# Reading a Binder Interface on a Blue Copper Protein

The surface covered here is built mostly from loops. Prolines, alanines, methionines and a phenylalanine make much of it greasy, while threonines, an asparagine, a histidine and a glutamate offer scattered chances for hydrogen bonds. It belongs to a bacterial blue (type 1) copper domain-containing protein, a member of a family known for carrying electrons with a bound copper ion.

Target sequence: MRKFGRMGWVFPGLLLAAPLAAQGSGPAAELEPATIEVRMVDKGPTRFVFEPADIQVRPGDRVVWVQAGVMPHNVEFTEGPPEFAIAGVPASPFLTMKGQRWELVIDERFEAGRYAYICTPHVAMGMRGTIEVLDGSK

The binder is a minibinder of 65 residues, and its helices 1 and 2 supply most of the contacts.

Starting binder sequence: QYSEEEYEAELKLANEMGRATAKAMLEKIRASGGKMTERQREQLEMMLEMYEGTDDIRAEFEALQ

In silico complex, binder last:
Amino acid sequence: MRKFGRMGWVFPGLLLAAPLAAQGSGPAAELEPATIEVRMVDKGPTRFVFEPADIQVRPGDRVVWVQAGVMPHNVEFTEGPPEFAIAGVPASPFLTMKGQRWELVIDERFEAGRYAYICTPHVAMGMRGTIEVLDGSK
Amino acid sequence: QYSEEEYEAELKLANEMGRATAKAMLEKIRASGGKMTERQREQLEMMLEMYEGTDDIRAEFEALQ
Repeated sequence: MRKFGRMGWVFPGLLLAAPLAAQGSGPAAELEPATIEVRMVDKGPTRFVFEPADIQVRPGDRVVWVQAGVMPHNVEFTEGPPEFAIAGVPASPFLTMKGQRWELVIDERFEAGRYAYICTPHVAMGMRGTIEVLDGSK
Repeated sequence: QYSEEEYEAELKLANEMGRATAKAMLEKIRASGGKMTERQREQLEMMLEMYEGTDDIRAEFEALQ
């Protein structure tokens, strides 16, 4: 039995739901958390990326990393604001199969500021990303 | 867009880069007294499975366990 199985060409009708609710910008509407998707993409044997690599989020938002390739990928935070305790931040498991996901809610562990993360095995190949957590008072 | 020769050279480079990353991870563990967290163990195991030419690094990894 092959470890990664046979890759079949399957083209089911894919429902691309645009997450765009074009509505409402009133204060109450901003209470709904957004979900931001980051794809983990194999560009070549020495080139792997997060797409988008740099995102902005607000407290309460959800970030979802999606394995879009076949090489193992993870998410490990390496930098944050001065009070950020890297040891207390979850690291993802390795996502080894296309379509696997890992989610992180930007909760109280994440004060406003800039955070950096890597894919641990691919950091030398440029696989880095950033999250800017916006100040809720702005 | 790769020729076969370019792809093979790129794979060789990928193994060299993966090896360098695994060595750097080992050095960080040694600099902190040789205690390996479970996260570090899982990451090194994955690196050693992904890349070739790392038998010496695997021996060092196993000696720390």

Every structure and outcome below is computed, not measured, so experiments could show different binding effects.

On the target, Pro45 and Thr46 lie at one side of the site, mainly facing helix 1. Pro72, Ala91 and Phe94 face helix 2. Pro121, His122, Ala124 and Met125 lie between these regions. The starting binder is the first reference. Each candidate is compared with the current reference and replaces it only if predicted to be better.

## Helix 2 at Pro72 and Phe94

The first candidate carries one change, Met46Trp. With the reference as the baseline, Met46Trp is predicted to lower affinity for the target by a large margin, so the reference stays. Met46 sits on helix 2, where its flexible, nonpolar side chain lies against the target's Pro72 and Phe94. With tryptophan there, the model no longer gives a dependable placement. Tryptophan is also nonpolar, so the likely problem is its bulk and rigidity.

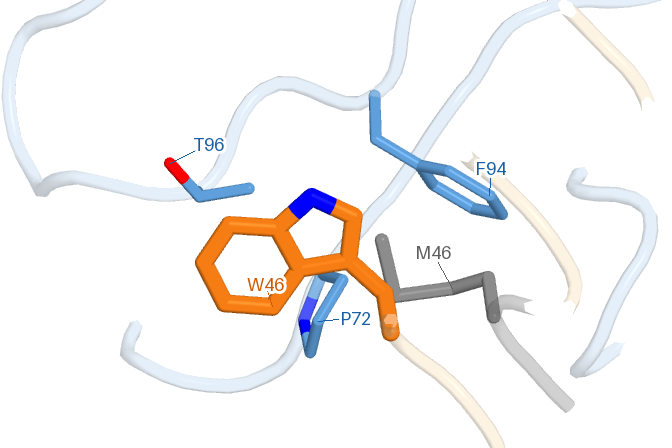
Binder change Met46Trp, with the old side chain in gray, the new one in orange and the target's Pro72, Phe94 and Thr96 in blue. These views use one predicted model apiece and draw its polar contacts as dashes; only those that persist from model to model count as bonds in the text.

The next candidate combines Glu42Asp and Met46Glu. Benchmarked against the reference, the pair is predicted to rank far lower for binding, and the reference is kept. Glu42 only grazes the target's Phe94, whereas Met46 makes the fuller contact with Pro72 and Phe94. Neither new side chain is placed with confidence. A charged glutamate is probably a poor substitute for methionine beside these nonpolar residues, though this pair alone cannot divide the blame.

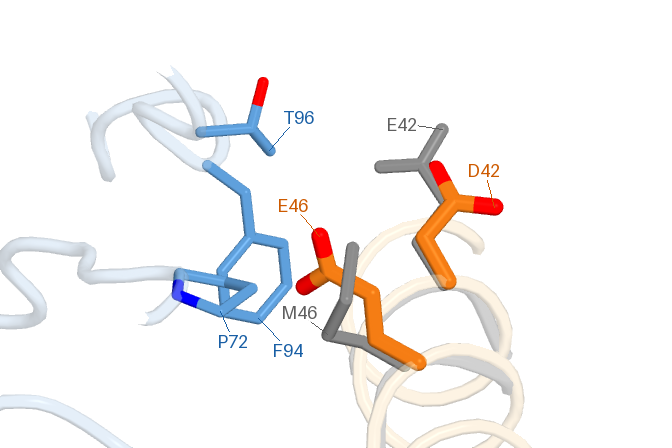
Binder changes Met46Glu and Glu42Asp laid onto the earlier design's pose, near the target's Pro72, Phe94 and Thr96.

## Helix 1 beside Pro45, Thr46 and Met125

Here the changes are Ala14Arg on helix 1 and Arg39Lys on helix 2. Ala14Arg with Arg39Lys — predicted call: far worse. The reference does not move. Ala14 is a small residue resting on the target's Pro45, and Arg39 lies along Ala91. The model finds no reliable pose for either replacement. Arginine is much larger than alanine and charged, which may be hard to fit beside Pro45. Lysine keeps arginine's positive charge, but its own effect is not isolated.

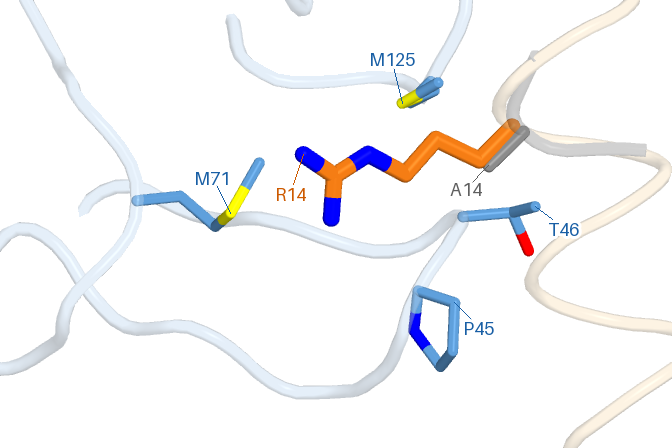
Binder change Ala14Arg laid onto the earlier design's pose, near the target's Pro45, Thr46, Met71 and Met125.

Next comes Met17Leu, alone. Predicted consequence of Met17Leu: strengthened binding, so this candidate becomes the new reference. Met17, on helix 1, touches the target's Thr46, Ala124 and Met125; Leu17 keeps the last two and loses Thr46. Nearby, Glu10 and Ala14 also give up contacts, with Thr46 and Pro45 respectively. The side chain of Tyr51 exchanges its hydrogen bond with His122 for one to the backbone of Pro121. Leucine preserves the nonpolar character this spot seems to need, but the contacts do not explain why it should do better.

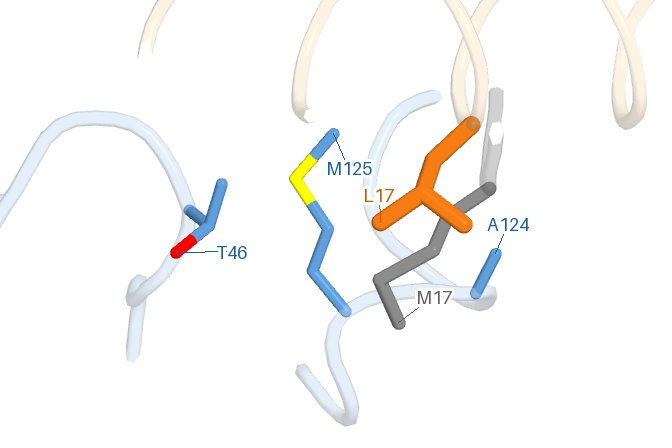
Binder change Met17Leu beside the target's Thr46, Ala124 and Met125.

The following candidate has Leu13Asp and Asn15Leu, both on helix 1. Applied to this binder, the pair is predicted to be strongly detrimental to binding the target, and the Leu17 reference stays. Leu13 rests on the target's Thr46, but Asp13 hardly reaches it. Residue 15 has no steady target contact before or after. Ala14 regains Pro45, while Tyr51 loses its hydrogen bond to the Pro121 backbone. Replacing a nonpolar side chain with a shorter, charged one plausibly weakens the contact at 13, but Asn15Leu could also contribute.

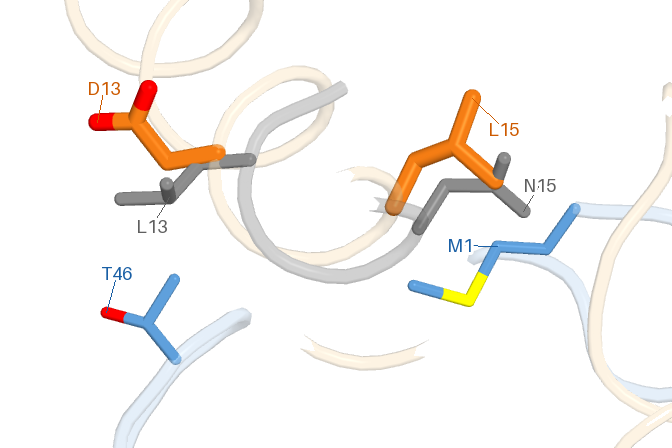
Binder changes Leu13Asp and Asn15Leu, with the target's Met1 and Thr46.

Asn15Ser now appears with Glu52Tyr, a change in the loop after helix 2. With the reference as the baseline, this pair is predicted to lower affinity sharply, so nothing is carried forward. Residue 15 again has no steady contact in either version. Glu52 lightly touches the target's Met1, and Tyr52 does not hold even that. Elsewhere, Arg39 loses its side-chain hydrogen bond to the backbone of Val89. These small differences do not account for so large a predicted drop.

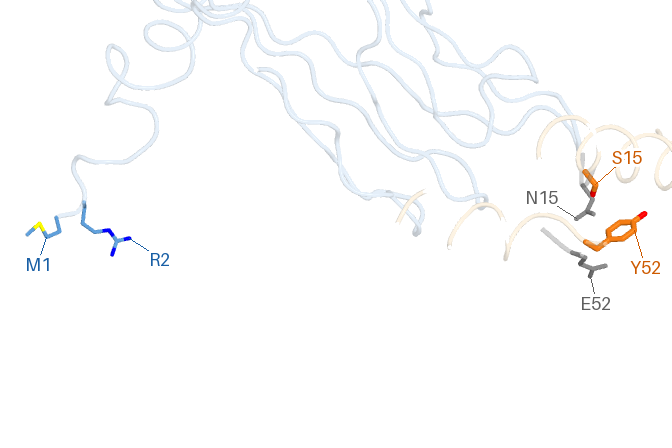
Binder changes Glu52Tyr and Asn15Ser, with the target's Met1 and Arg2.

## The loop tyrosine and the length of helix 2

This candidate joins Leu11His on helix 1 to Tyr51Phe in the loop. Benchmarked against the reference, it is predicted to rank far lower for binding, and the reference remains. Leu11 has light contacts with the target's Gly5, Arg6 and Pro45. Tyr51 uses its side chain to hydrogen-bond to the backbone of Pro121. Neither replacement has a trustworthy pose. Phenylalanine keeps the aromatic ring but lacks the hydroxyl, so it cannot make that bond. Histidine is more polar than leucine, and the two effects cannot be separated.

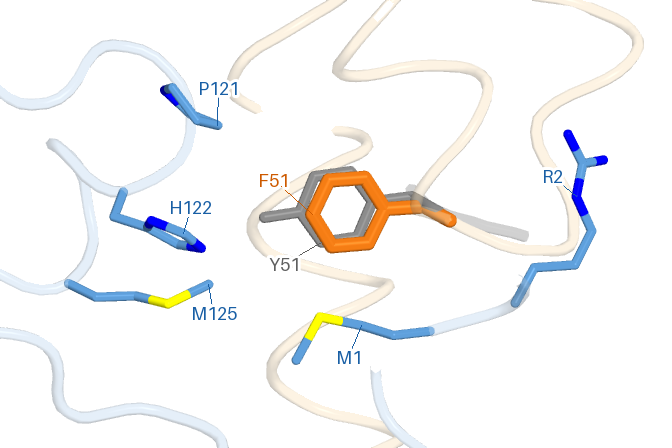
Binder change Tyr51Phe laid onto the earlier design's pose, near the target's Met1, Arg2, Pro121, His122 and Met125.

Two helix 2 changes follow, Arg39Gln and Met47Leu. Arg39Gln with Met47Leu — predicted call: no clear difference. The reference is therefore unchanged. Arg39 lies against the target's Ala91 and hydrogen-bonds to the Val89 backbone; Gln39 keeps Ala91 and bonds to that residue's backbone instead. Leu47 holds the same contact with Pro121 as Met47, and Tyr51 gains a hydrogen bond to His122. One polar side chain replaces another and one nonpolar side chain replaces another, which fits the level result.

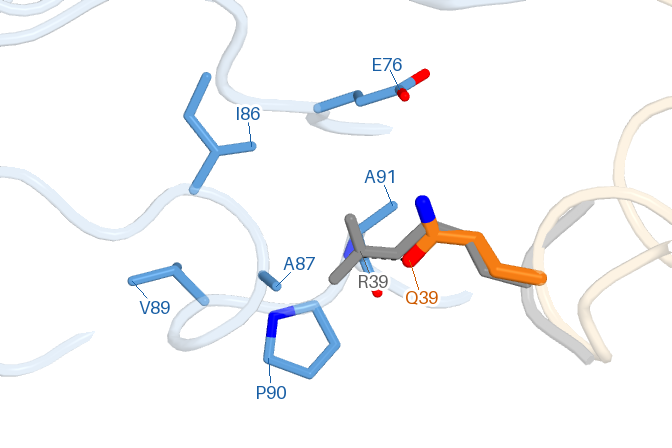
Binder change Arg39Gln near the target's Glu76, Ile86, Ala87, Val89, Pro90 and Ala91.

The next pair is Glu10Trp on helix 1 and Leu48Ile on helix 2. Predicted consequence of the pair: greatly weakened binding, with the reference kept. Glu10 lies on the target's Pro45 and hydrogen-bonds to Thr46. Leu48 has no steady target contact. The variant lacks a confident pose at both positions. Tryptophan is far bulkier and cannot replace glutamate's charge, a likely problem beside Thr46, but Leu48Ile travels with it and may matter too.

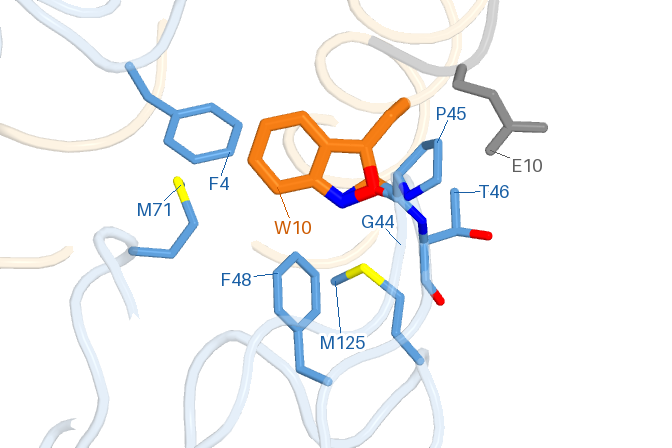
Binder change Glu10Trp near the target's Phe4, Gly44, Pro45, Thr46, Phe48, Met71 and Met125.

Glu42Asp returns, this time by itself. Applied to this binder, it is predicted to be about neutral for binding the target, and the reference stays. Glu42 rests on the target's Phe94; the shorter Asp42 merely brushes it. Arg39 also loses its hydrogen bond to the Val89 backbone. Since the negative charge is retained, the loss of reach may cost little. The result also makes Met46Glu the likelier source of trouble in the earlier pair, although that test used a different reference.

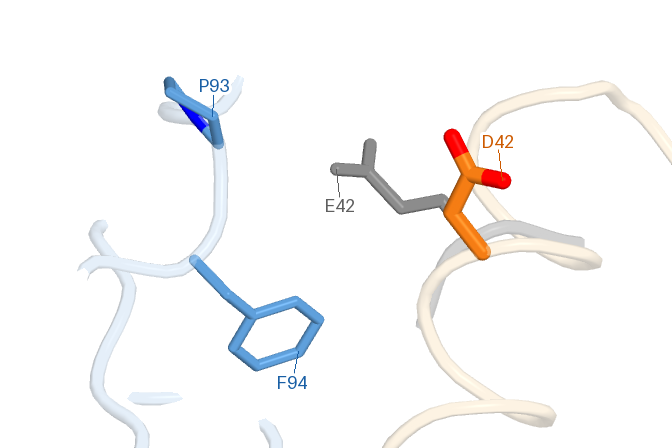
Binder change Glu42Asp near the target's Pro93 and Phe94.

Position 39 changes again, as Arg39Gly, together with Arg58Thr on helix 3. With the reference as the baseline, the pair is predicted to lower affinity by a wide margin, so it is not adopted. Arg39 contributes contact with the target's Ala91 and a hydrogen bond to the Val89 backbone, while Arg58 has no steady target contact. Neither replacement is confidently placed. Glycine has no side chain with which to make either of Arg39's interactions, a plausible part of the loss, but Arg58Thr is not ruled out.

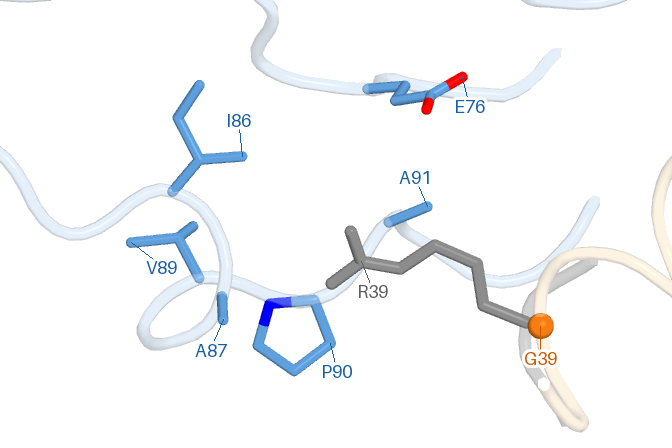
Binder change Arg39Gly near the target's Glu76, Ile86, Ala87, Val89, Pro90 and Ala91.

## The Pro45 edge

Ala14Pro is the only change in this candidate. Benchmarked against the reference, Ala14Pro is predicted to rank far lower for binding, and the reference holds. Ala14 makes only light contacts with the target's Pro45, Thr46 and Met125, and the model cannot settle on a pose once proline is present. Proline fits poorly within a helix, so the damage may come from helix 1 itself more than from the small contacts lost.

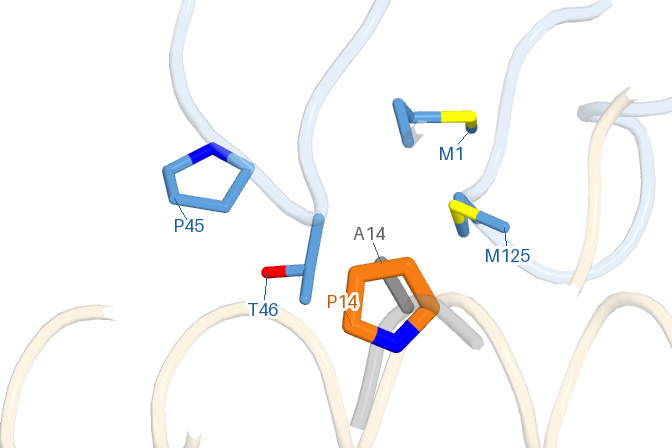
Binder change Ala14Pro near the target's Met1, Pro45, Thr46 and Met125.

Now Tyr2Ser is tried alone, in the loop before helix 1. Tyr2Ser — predicted call: worse. The reference is retained. Tyr2 lies against the target's Pro45, and Ser2 has no steady target contact. Glu10 gains contact with Thr46, but this does not offset the predicted loss. Serine is small and polar, so it probably cannot replace the broad aromatic surface that tyrosine offers to proline.

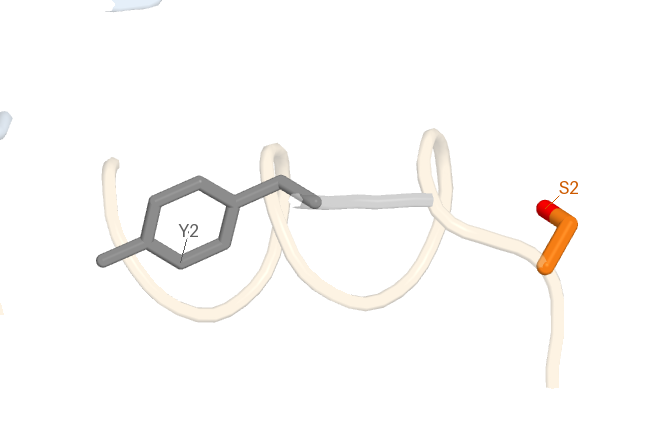
Binder change Tyr2Ser, with the old binder laid onto the new pose and no target residue close enough to be drawn.

## Both helices across the center of the site

The candidate here combines Gly18Ala on helix 1 with Arg39Gln on helix 2. Predicted consequence of the pair: strengthened binding, and it becomes the new reference. Residue 18 grazes the target's Met125 as either glycine or alanine. Gln39 stays against Ala91 and trades the hydrogen bond to the Val89 backbone for one to the Ala91 backbone. Leu17 regains Thr46, Met50 reaches Met71, and Tyr51 bonds to His122 instead of the Pro121 backbone. These added contacts may help, but the pair does not show which change matters more.

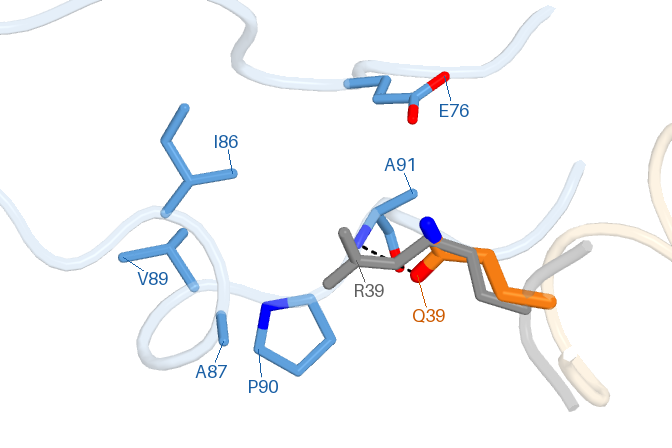
Binder change Arg39Gln near the target's Glu76, Ile86, Ala87, Val89, Pro90 and Ala91.

From that reference, Ala20Gly on helix 1 is paired with Met47Ile on helix 2. Applied to this binder, the pair is predicted to be beneficial for binding the target, so it is carried forward as the reference. Residue 20 has no steady target contact in either form. Ile47 preserves Met47's contact with Pro121, as a similarly nonpolar side chain can. Tyr2 loses Pro45. The contacts therefore do not explain the gain, and credit cannot be assigned to either change.

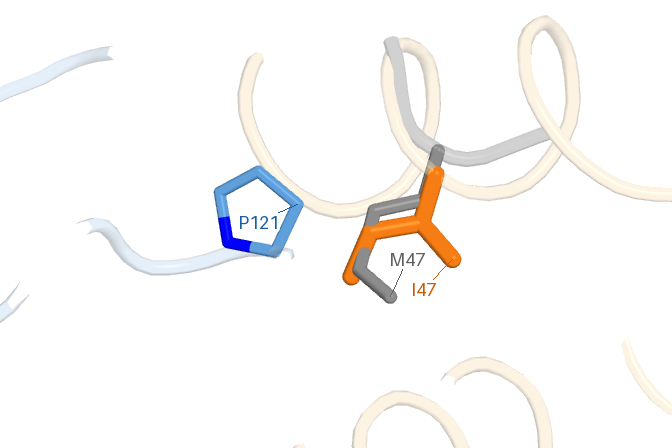
Binder change Met47Ile beside the target's Pro121.

Two helix 1 changes come next, Tyr7Trp and Met25Ile. With the reference as the baseline, the pair is predicted to keep affinity about level, leaving the reference in place. Trp7 maintains Tyr7's contact with the target's Pro45, as another large aromatic side chain. Ile25 only skims Thr120, where Met25 makes a firmer contact, and Leu17 loses Thr46. Any individual effects could be small or could cancel.

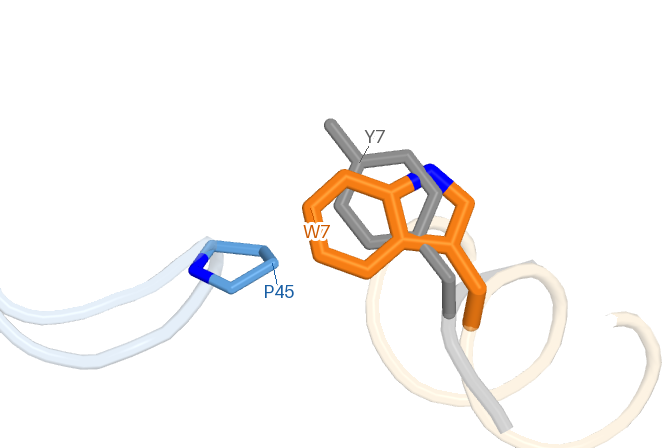
Binder change Tyr7Trp beside the target's Pro45.

Gln43His is a single change on helix 2. Benchmarked against the reference, it is predicted to rank about equally for binding, so the reference is unchanged. Gln43 touches the target's Phe94 and Thr120 and hydrogen-bonds to Glu76. His43 keeps both neighbors but bonds to Asn74 instead, while Met50 loses Met71. Both side chains are polar, and one hydrogen bond appears to stand in for the other.

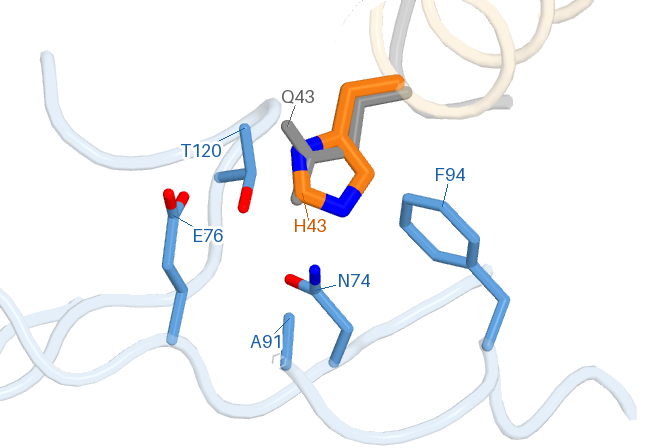
Binder change Gln43His near the target's Asn74, Glu76, Ala91, Phe94 and Thr120.

At residue 18, already alanine in the reference, the change is Ala18Val. Ala18Val — predicted call: worse. The reference stays. Val18 lightly touches the target's Pro121 as well as Met125, and Tyr2 regains Pro45. Against this, Leu17 loses Thr46 and Tyr51 loses Met125. Valine's extra bulk may disturb these neighbors, outweighing the little contact it adds.

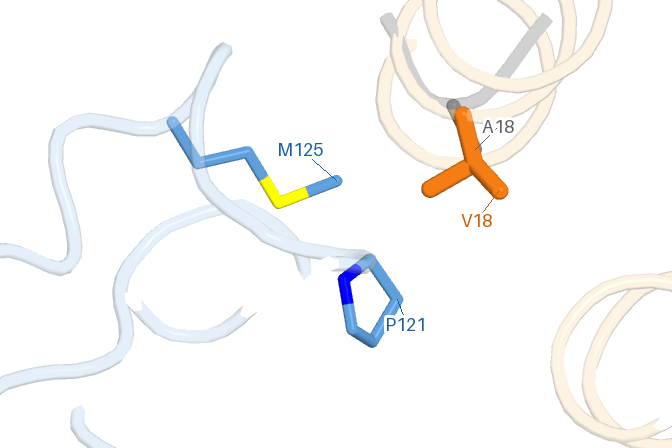
Binder change Ala18Val near the target's Pro121 and Met125.

## The complex that remains

The overall best design is the last reference, with Met17Leu, Gly18Ala, Ala20Gly, Arg39Gln and Met47Ile. It is predicted to bind far better than the starting binder, and its modelled interface is confident.

Final binder sequence: QYSEEEYEAELKLANELARGTAKAMLEKIRASGGKMTEQQREQLEMILEMYEGTDDIRAEFEALQ

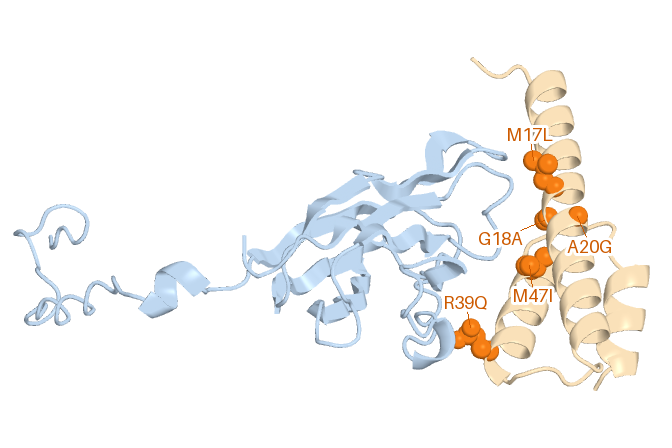
The whole final complex, with the target in pale blue, the binder in pale orange and the side chains that differ from the start as orange spheres.

## What this target wants from a binder

The predictions favor a nonpolar strip along helix 1. Leucine does well at 17, near the target's Ala124 and Met125, and leucine at 13 suits Thr46 better than aspartate appears to, though that comparison includes a second change. An aromatic residue at 7 meets Pro45. Tyrosine at 2 helps in the one direct test, yet a later predicted gain comes despite losing its contact. Glutamate at 10 both touches Pro45 and bonds to Thr46.

Small residues seem best where helix 1 runs close. Alanine is favored over proline at 14 and over valine at 18; arginine at 14 also fares badly, but only in a pair.

On helix 2, position 46 calls for a flexible, nonpolar side chain against Pro72 and Phe94, and methionine is the best of those tried. Position 47 accepts methionine, leucine or isoleucine against Pro121. Position 39 suits a polar side chain that can reach the loop backbone near Ala91; glutamine works there, while the losses with lysine and glycine are shared with other changes. Glutamine or histidine serves at 43, and glutamate or aspartate at 42. In the loop, Tyr51 is worth keeping for its hydrogen bonds, although its replacement is never tested alone.

What the predictions advise against is bulk in tight places, proline within helix 1, and charge where a nonpolar side chain meets the target. Positions without steady contact, such as 15, still deserve care: both pairs that alter it are predicted to do much worse, for reasons the contacts leave open.